Side-chain replacements in a minibinder against a plasmid stabilization protein

The target was a plasmid stabilization protein from the Chryseobacterium group, or possibly one domain of it. Its site combined a helical face, the edge of a beta sheet and the neighbouring loops.

The target sequence: MTWTNKQIVSLLQDVNKVTLDLKNGKFNQFQRYSKDIRSALIGKKHVRMYFRKENESQIRILLFFDMRQNPEKIIDLLR

The starting binder, 81 residues long: SREEEIEEYAGLFDDEEIKSLLRQAKRSSDLRRDGRLMAKIVARWAEVANENAAAGTSFRVTVSEEEAAENFYNFLLLFQQ

Here is the predicted structure of the unmutated complex.
Amino acid sequence: MTWTNKQIVSLLQDVNKVTLDLKNGKFNQFQRYSKDIRSALIGKKHVRMYFRKENESQIRILLFFDMRQNPEKIIDLLR
Amino acid sequence: SREEEIEEYAGLFDDEEIKSLLRQAKRSSDLRRDGRLMAKIVARWAEVANENAAAGTSFRVTVSEEEAAENFYNFLLLFQQ
Repeated sequence: MTWTNKQIVSLLQDVNKVTLDLKNGKFNQFQRYSKDIRSALIGKKHVRMYFRKENESQIRILLFFDMRQNPEKIIDLLR
Repeated sequence: SREEEIEEYAGLFDDEEIKSLLRQAKRSSDLRRDGRLMAKIVARWAEVANENAAAGTSFRVTVSEEEAAENFYNFLLLFQQ
């Protein structure tokens, strides 16, 4: 399977929507992981996108986590 | 169809770099390359969004392409299973 299928395109569209929301300051609407890290479910809830508010003007996308993986891996990836 | 969906997605942006990355993605390739292409598209979209946003009232969104490429590669591996 290639990433050009409908699911991959839909995933990228979801990333774009979250990016625009974050761009516009809509950080607090997303599920809190820790003080400065929030997340959004994307890709028909298969993927969780994590992002950190670095300061008053910057948000950094940290990772895209497939929810079928062991959730304990998130702790290591978000260090 | 995949081609139609990619053209619809590309139609959201009038950006030649994103269109070029999507065109590369139409072809079957290895999962490492596909992960890098997805990461480049995300990074370019963040740049485009930053350029179009009102200054001083919005956040600059950034991404590490290398880290994102690894994440997308792992996603594609699981998705292929």

The binder laid its third helix against the target's helical face, paired a short strand with the sheet edge, and rested its fourth helix on target F64. All the structures and outcomes here were computed by a model, and none was tested by experiment. Each mutant was compared with its parent, the best design up to that point.

The first replacement was W to Q at position 45, in the third helix, where the tryptophan lay against target N16 and hydrogen-bonded to it. The resulting mutant was predicted to be a far tighter binder than the parent. Glutamine kept contact with N16 and bonded to the backbone of target L12, while binder L12, F13 and V42 gained contacts. A slimmer polar side chain probably let the surfaces settle together. This mutant became the parent.

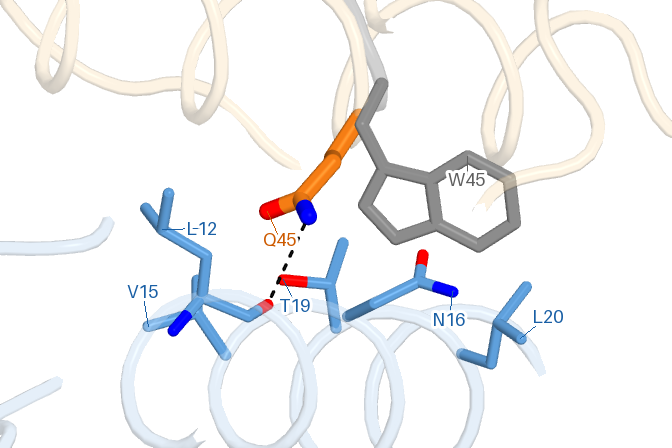
W to Q at position 45 near target L12 and N16, with the old side chain gray, the new one orange and target residues blue. Each close-up shows one of several predicted models, with close polar atoms joined by dashes; some don't hold up in repeat predictions, and the text doesn't count them.

Next came N to V at position 71, in the fourth helix, where asparagine touched target F64 and hydrogen-bonded to its backbone. I'd call this one a heavy loser for predicted binding. Valine still touched F64, but its side chain could not make the hydrogen bond, which was the likely cost.

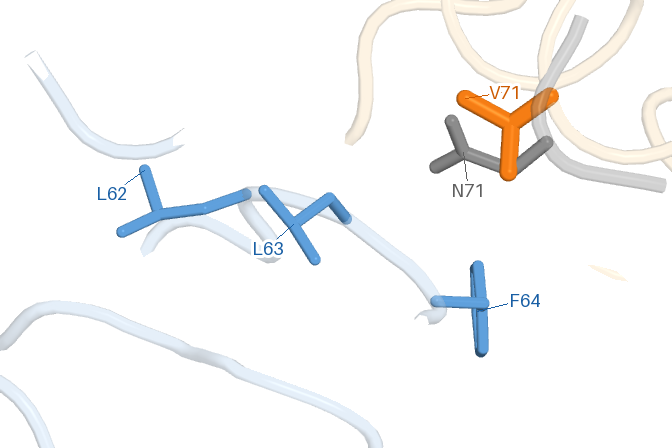
N to V at position 71, beside target L62, L63 and F64.

F to R at position 59 changed a loop residue whose ring lay among target K23, G25, K53 and E56 through I59. With this replacement, the binder's modelled hold loosened greatly. Arginine bonded to the backbone of target G25 and E56, but covered less of the patch and brought a positive charge close to target K53. Both effects plausibly hurt in this pose.

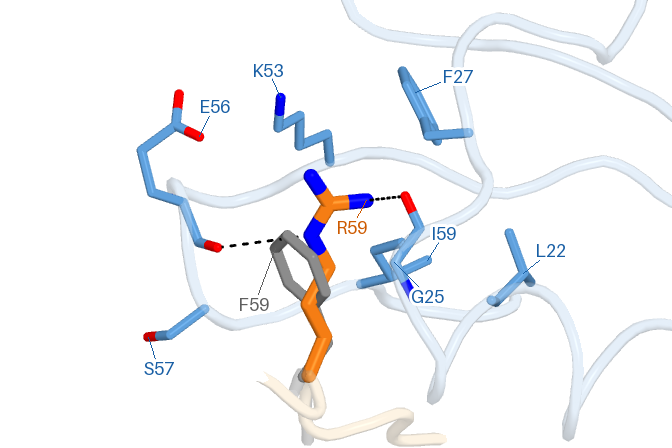
F to R at position 59, among target G25, K53, E56 and I59.

In the same loop, T to G at position 57 removed a side chain that only grazed target K23, N24 and G25. The mutant was predicted to bind about as tightly as the parent, and was not kept. Glycine still skimmed K23 and N24, suggesting that threonine had contributed little.

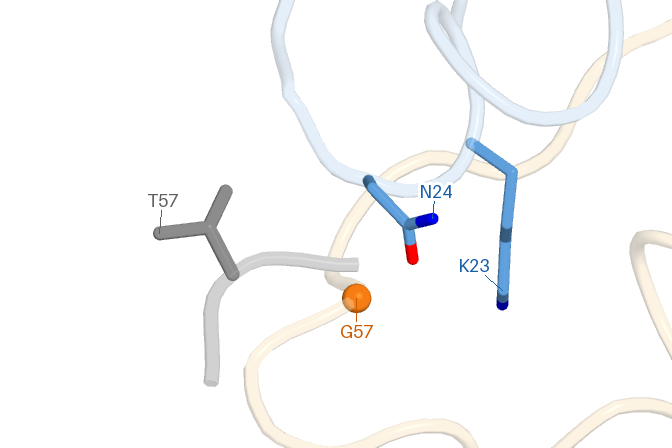
T to G at position 57 near target K23 and N24, with the old binder laid onto the new pose.

T to I at position 62 fell in the binder's strand, where the backbone paired with target I59 and I61. I'd count it a loser for computed binding. The pairing survived and isoleucine touched target Q58 and R60, but binder A68 and L78 lost contacts. The larger side chain may have disturbed the seating of the fourth helix.

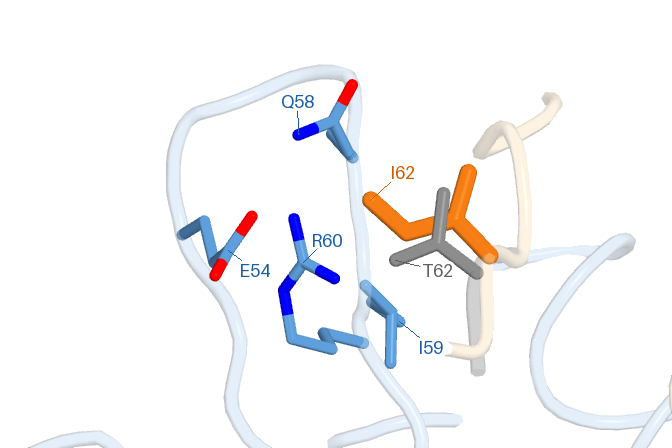
T to I at position 62, beside target Q58, I59 and R60.

The next mutant combined K to L at position 26, T to G at 57, S to P at 58 and F to G at 79. The lysine, in the second helix, had no steady partner, the two loop residues merely brushed the target, and the phenylalanine touched target W3, Q7 and R68. With these replacements, the predicted hold tightened, and all were carried forward. Leucine reached target N5 and V9, proline met target N24 and G25, and G79 made a backbone hydrogen bond with target T2. Added nonpolar contact and a stiffer loop could both have helped, but no single replacement could be credited.

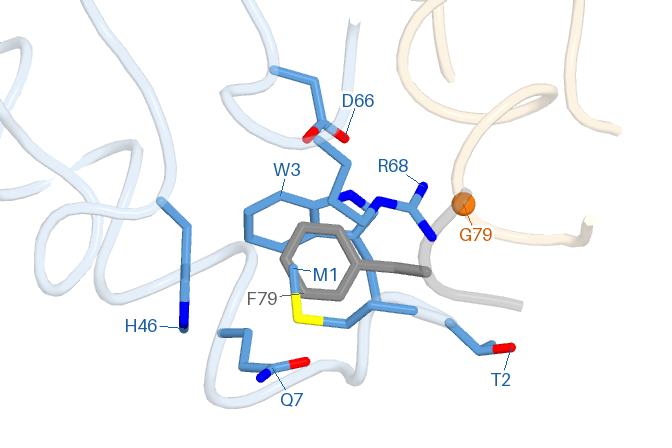
F to G at position 79, near target T2, W3, Q7 and R68.

Then came A to N at position 55, F to R at 59, R to I at 60 and G to A at 79. In the parent, A55 grazed target N24, F59 filled its loop patch, R60 paired its backbone with target S57 and I59, and G79 bonded to target T2. The result was expected to bind about as tightly as the parent, which stayed. R59 took over the backbone pairing, and I60 faced target T19, L22, K23 and I61. The strand had apparently slipped by one residue, perhaps explaining why arginine at 59 was tolerated here but costly alone.

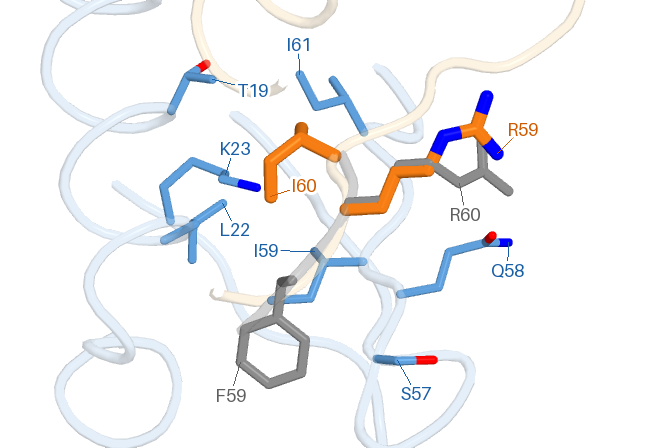
F to R at position 59 and R to I at 60 near target L22, S57, I59 and I61, with the old binder laid onto the new pose.

R to I at position 60 was also tried alone, again replacing the residue paired with target S57 and I59. I'd call it neutral for predicted binding, and it was not kept. Isoleucine again entered the pocket formed by target T19, L22, K23 and I61. Binder V61 had already served that pocket in the parent, so there was probably little to gain.

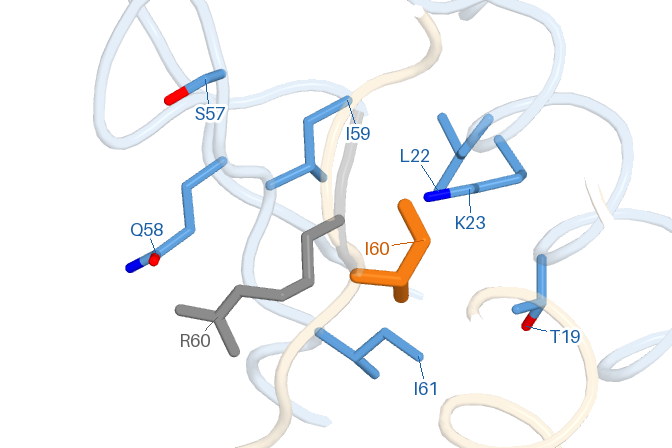
R to I at position 60, with target T19, L22, K23 and I61.

Y to F at position 9 removed the hydroxyl from a first-helix ring lying against target N5, K6 and V9. The modelled hold was essentially unchanged, and tyrosine stayed. Phenylalanine met the same partners, so the hydroxyl seemed dispensable.

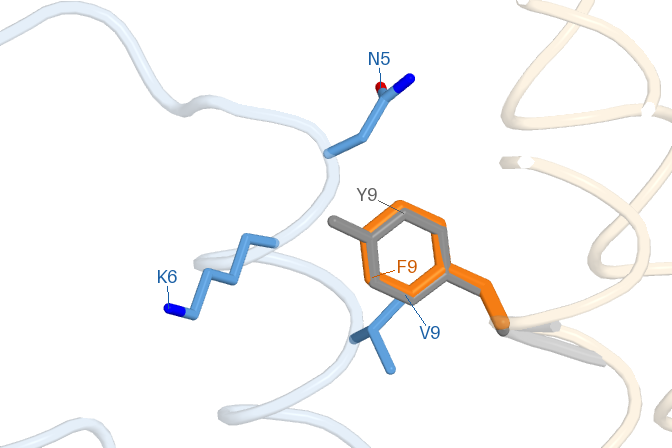
Y to F at position 9, against target N5, K6 and V9.

Another mutant carried Y to V at position 9, V to Q at 61, T to Y at 62 and N to H at 71. Besides that first-helix ring, these replaced the valine in the pocket by target L22, a threonine bonded to target Q58 and the sheet edge, and the asparagine bonded to target F64. It was predicted to be a far looser binder than the parent. Q61 left the pocket, Y62 lost the strand pairing, H71 bonded to the backbone of target L62 instead, and position 9 kept only target V9. Disruption of the strand was a likely cause, though the effects could not be separated.

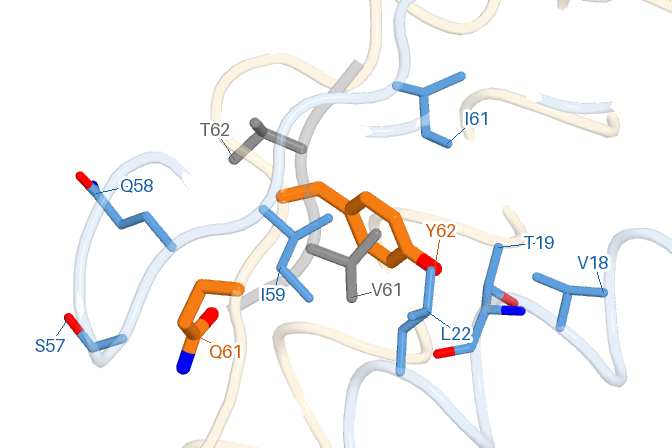
V to Q at position 61 and T to Y at 62, near target L22, Q58, I59 and I61.

F to K at position 13 came with R to Y at 60, V to Y at 61 and T to D at 62. The phenylalanine, in a loop, had covered target V9, L12 and Q13, while the others held the sheet edge and its adjoining pocket. I'd call the set a big loser for modelled binding. Lysine found no steady partner, and Y61 no longer touched target T19 or I61. Backbone pairing persisted and D62 formed a salt bridge with target R60, but these apparently could not offset the lost nonpolar fit.

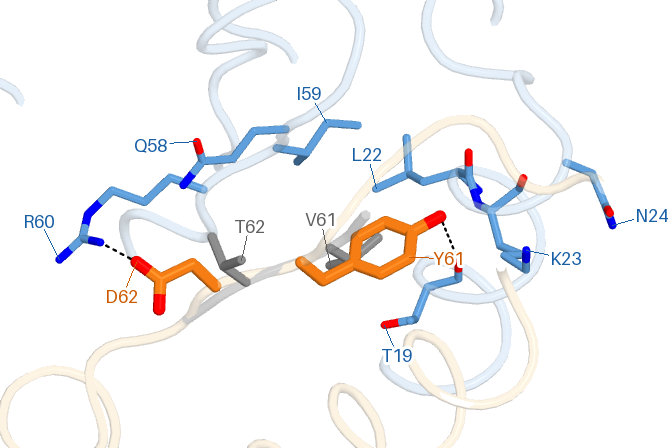
V to Y at position 61 and T to D at 62, near target L22, K23 and R60.

F to R at position 75 changed a fourth-helix residue that sat against target W3, L11, V47 and D66. With arginine there, the predicted hold loosened. The residue traded those partners for target Q69 and L77, and binder L78 and G79 lost contacts. A charged group probably suited that largely hydrophobic patch poorly.

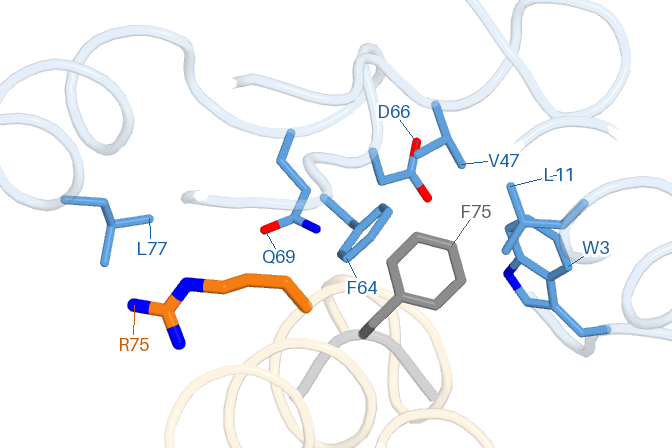
F to R at position 75, with target W3, V47, Q69 and L77.

The following mutant had F to W at position 13, V to D at 61, T to L at 62 and F to I at 72. The old residues had met, respectively, the target's helical face, the pocket by target L22, the sheet edge and target F64. This binder was computed to be far looser than the parent. W13 and I72 kept their predecessors' partners, but D61 paired with target S57 and I59 while binder L62 turned toward target T19 and K23. The strand may have shifted to avoid burying a charge, although the other replacements could also have contributed.

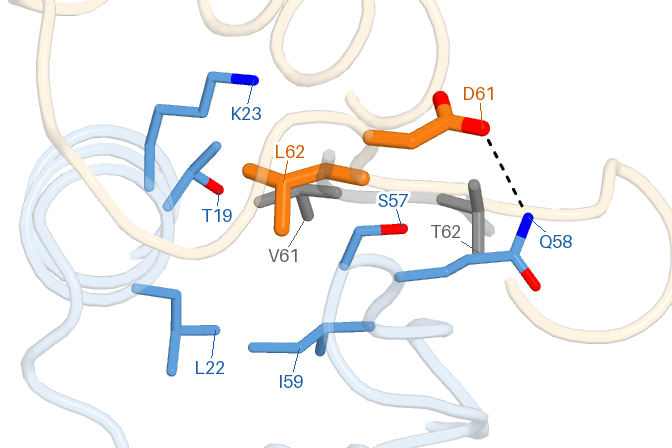
V to D at position 61 and T to L at 62 near target T19, K23, S57 and I59, with the old binder laid onto the new pose.

F to Y at position 72 added a hydroxyl to a fourth-helix ring resting on target F64. I'd judge it a loser for predicted binding, by a wide margin. Tyrosine still met F64, but binder N71 moved its hydrogen bond from the backbone of target F64 to that of L62, and binder F75 lost target L11. The hydroxyl probably fitted badly in these nonpolar surroundings and displaced the helix.

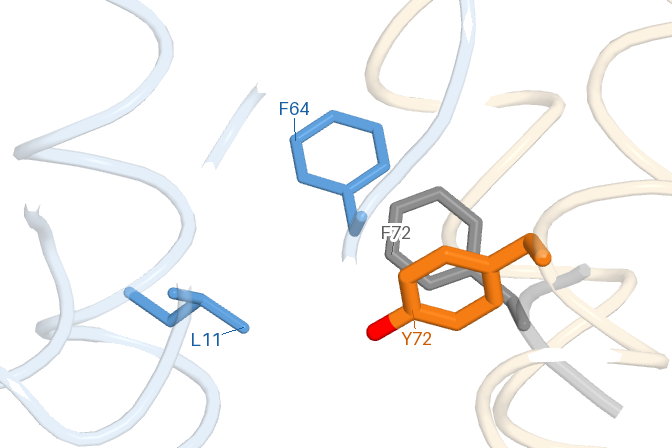
F to Y at position 72, near target L11 and F64.

T to A at position 62 shortened the strand residue that hydrogen-bonded to target Q58. With alanine, the computed hold stayed about the same, and the parent was retained. The bond to Q58 disappeared, but backbone pairing with target I59 and I61 remained, suggesting that the backbone did most of the work here.

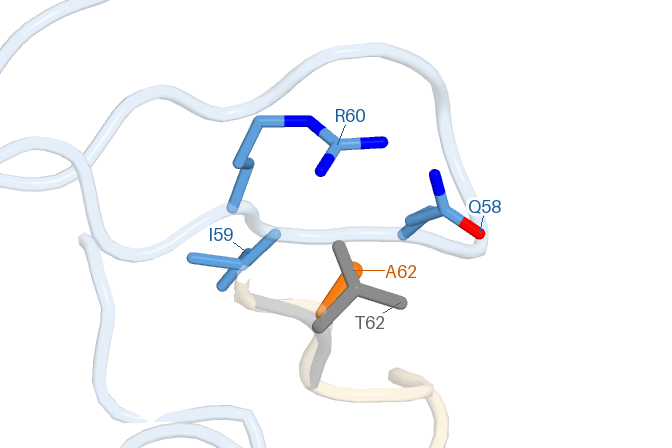
T to A at position 62, beside target Q58, I59 and R60.

P to T at position 58 replaced the loop proline lying against target N24 and G25. The mutant was predicted to be about as tight a binder as the parent, so proline stayed. Threonine touched G25 and gained a backbone bond with target K23, while binder F59 lost a bond to that residue. It looked like an even exchange.

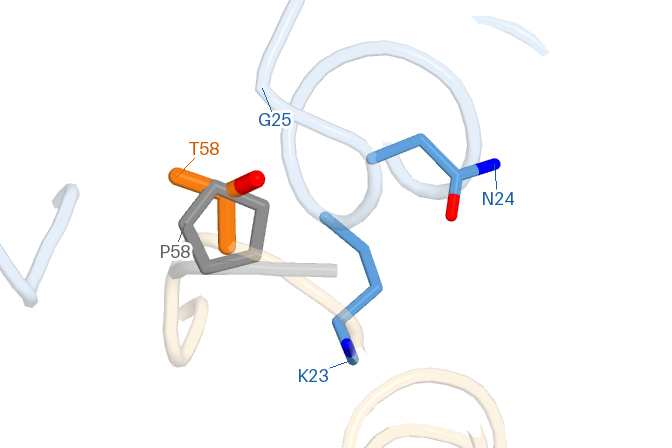
P to T at position 58, near target K23, N24 and G25.

F to I at position 75 again replaced the ring that contacted target W3, L11, V47 and D66. I'd call this a winner for predicted binding, and it became the parent. Isoleucine exchanged target L11 for F64 and kept the other partners. Nearby, binder A68, N74 and L76 gained contacts with target F64, Q69 and W3, respectively. A smaller side chain that remained hydrophobic probably let the fourth helix sit more snugly.

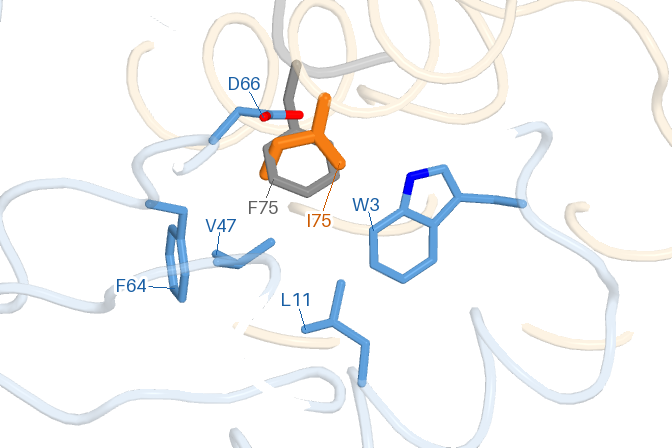
F to I at position 75, among target W3, V47, F64 and D66.

F to S at position 13 was combined with Q to N at 45, N to H at 50 and V to D at 63. F13 had covered target V9, L12 and Q13, Q45 had bonded to the target's L12 backbone, N50 had brushed target K23, and V63 had touched target I61. With these replacements, the expected hold loosened sharply. The model could not place the binder reliably, so there were no new contacts to explain the result. Losing hydrophobic side chains while shortening the glutamine was a plausible cause.

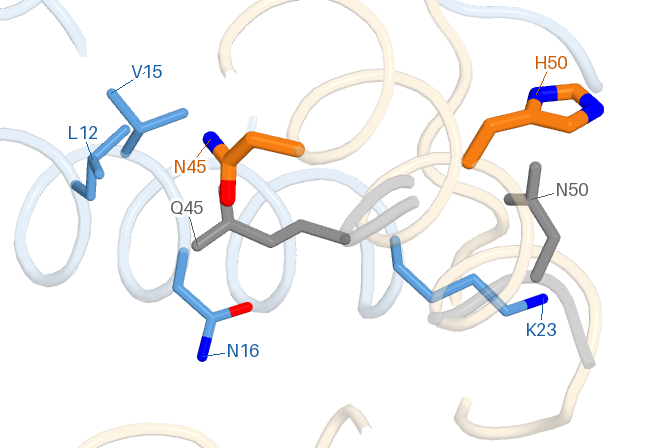
Q to N at position 45 and N to H at 50 near target L12, N16 and K23, with the mutant laid onto the parent's pose.

L to K at position 26 came with A to G at 55, L to F at 76 and L to Y at 78. L26 had touched target N5 and V9, A55 had skimmed target N24, L76 had met target W3, and L78 had engaged target D66, R68 and Q69. The resulting binder was predicted to be looser than the parent. F76 reached further, to target I8 and L11, but K26 and G55 had no steady partners, and Y78 lost target D66 and the hydrogen bond to R68. Together, the losses seemed to outweigh the added aromatic contact.

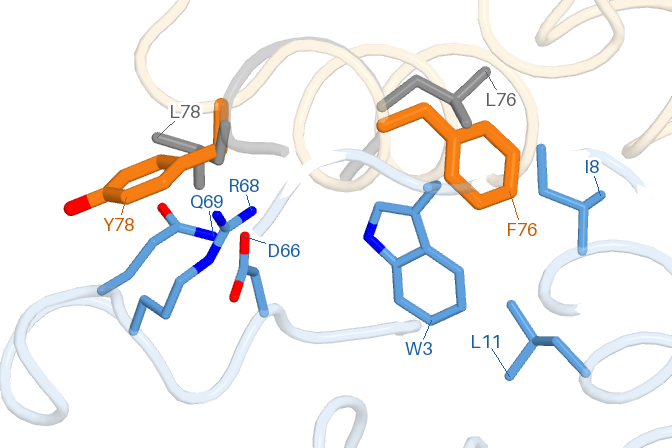
L to F at position 76 and L to Y at 78, near target W3, I8, L11, R68 and Q69.

The best design overall was therefore the parent produced by F to I at position 75, and it was predicted to bind far better than the start. It differed from the start in carrying L26, Q45, G57, P58, I75 and G79.

Its sequence: SREEEIEEYAGLFDDEEIKSLLRQALRSSDLRRDGRLMAKIVARQAEVANENAAAGGPFRVTVSEEEAAENFYNILLLGQQ

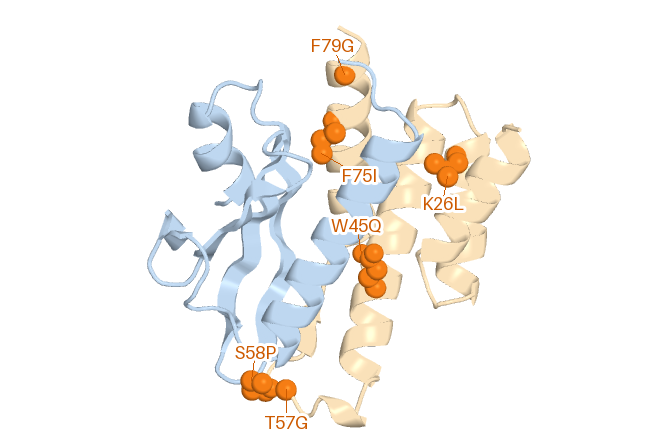
The final complex, with the target pale blue, the binder pale orange and the side chains that differ from the start as orange spheres.

Along the target's helical face, the predictions favored glutamine over tryptophan at binder position 45 and accepted either tyrosine or phenylalanine at 9. Hydrophobic residues at 13 and 26 also appeared useful, though they were only changed alongside others. At the sheet edge, the favored binder paired its backbone through positions 60 and 62, with phenylalanine at 59 and a compact hydrophobic residue, normally V61, in the pocket by target L22. Threonine or alanine suited position 62 better than isoleucine. Arginine at 59 was tolerated only when the strand shifted, and every combination with a polar, charged or bulky residue at 61 fared badly.

Around target F64, the predictions favored asparagine at binder position 71 for its hydrogen bond to the backbone, phenylalanine at 72 and isoleucine at 75. They argued against removing that hydrogen bond, adding a hydroxyl at 72, or putting a positive charge into the hydrophobic patch at 75.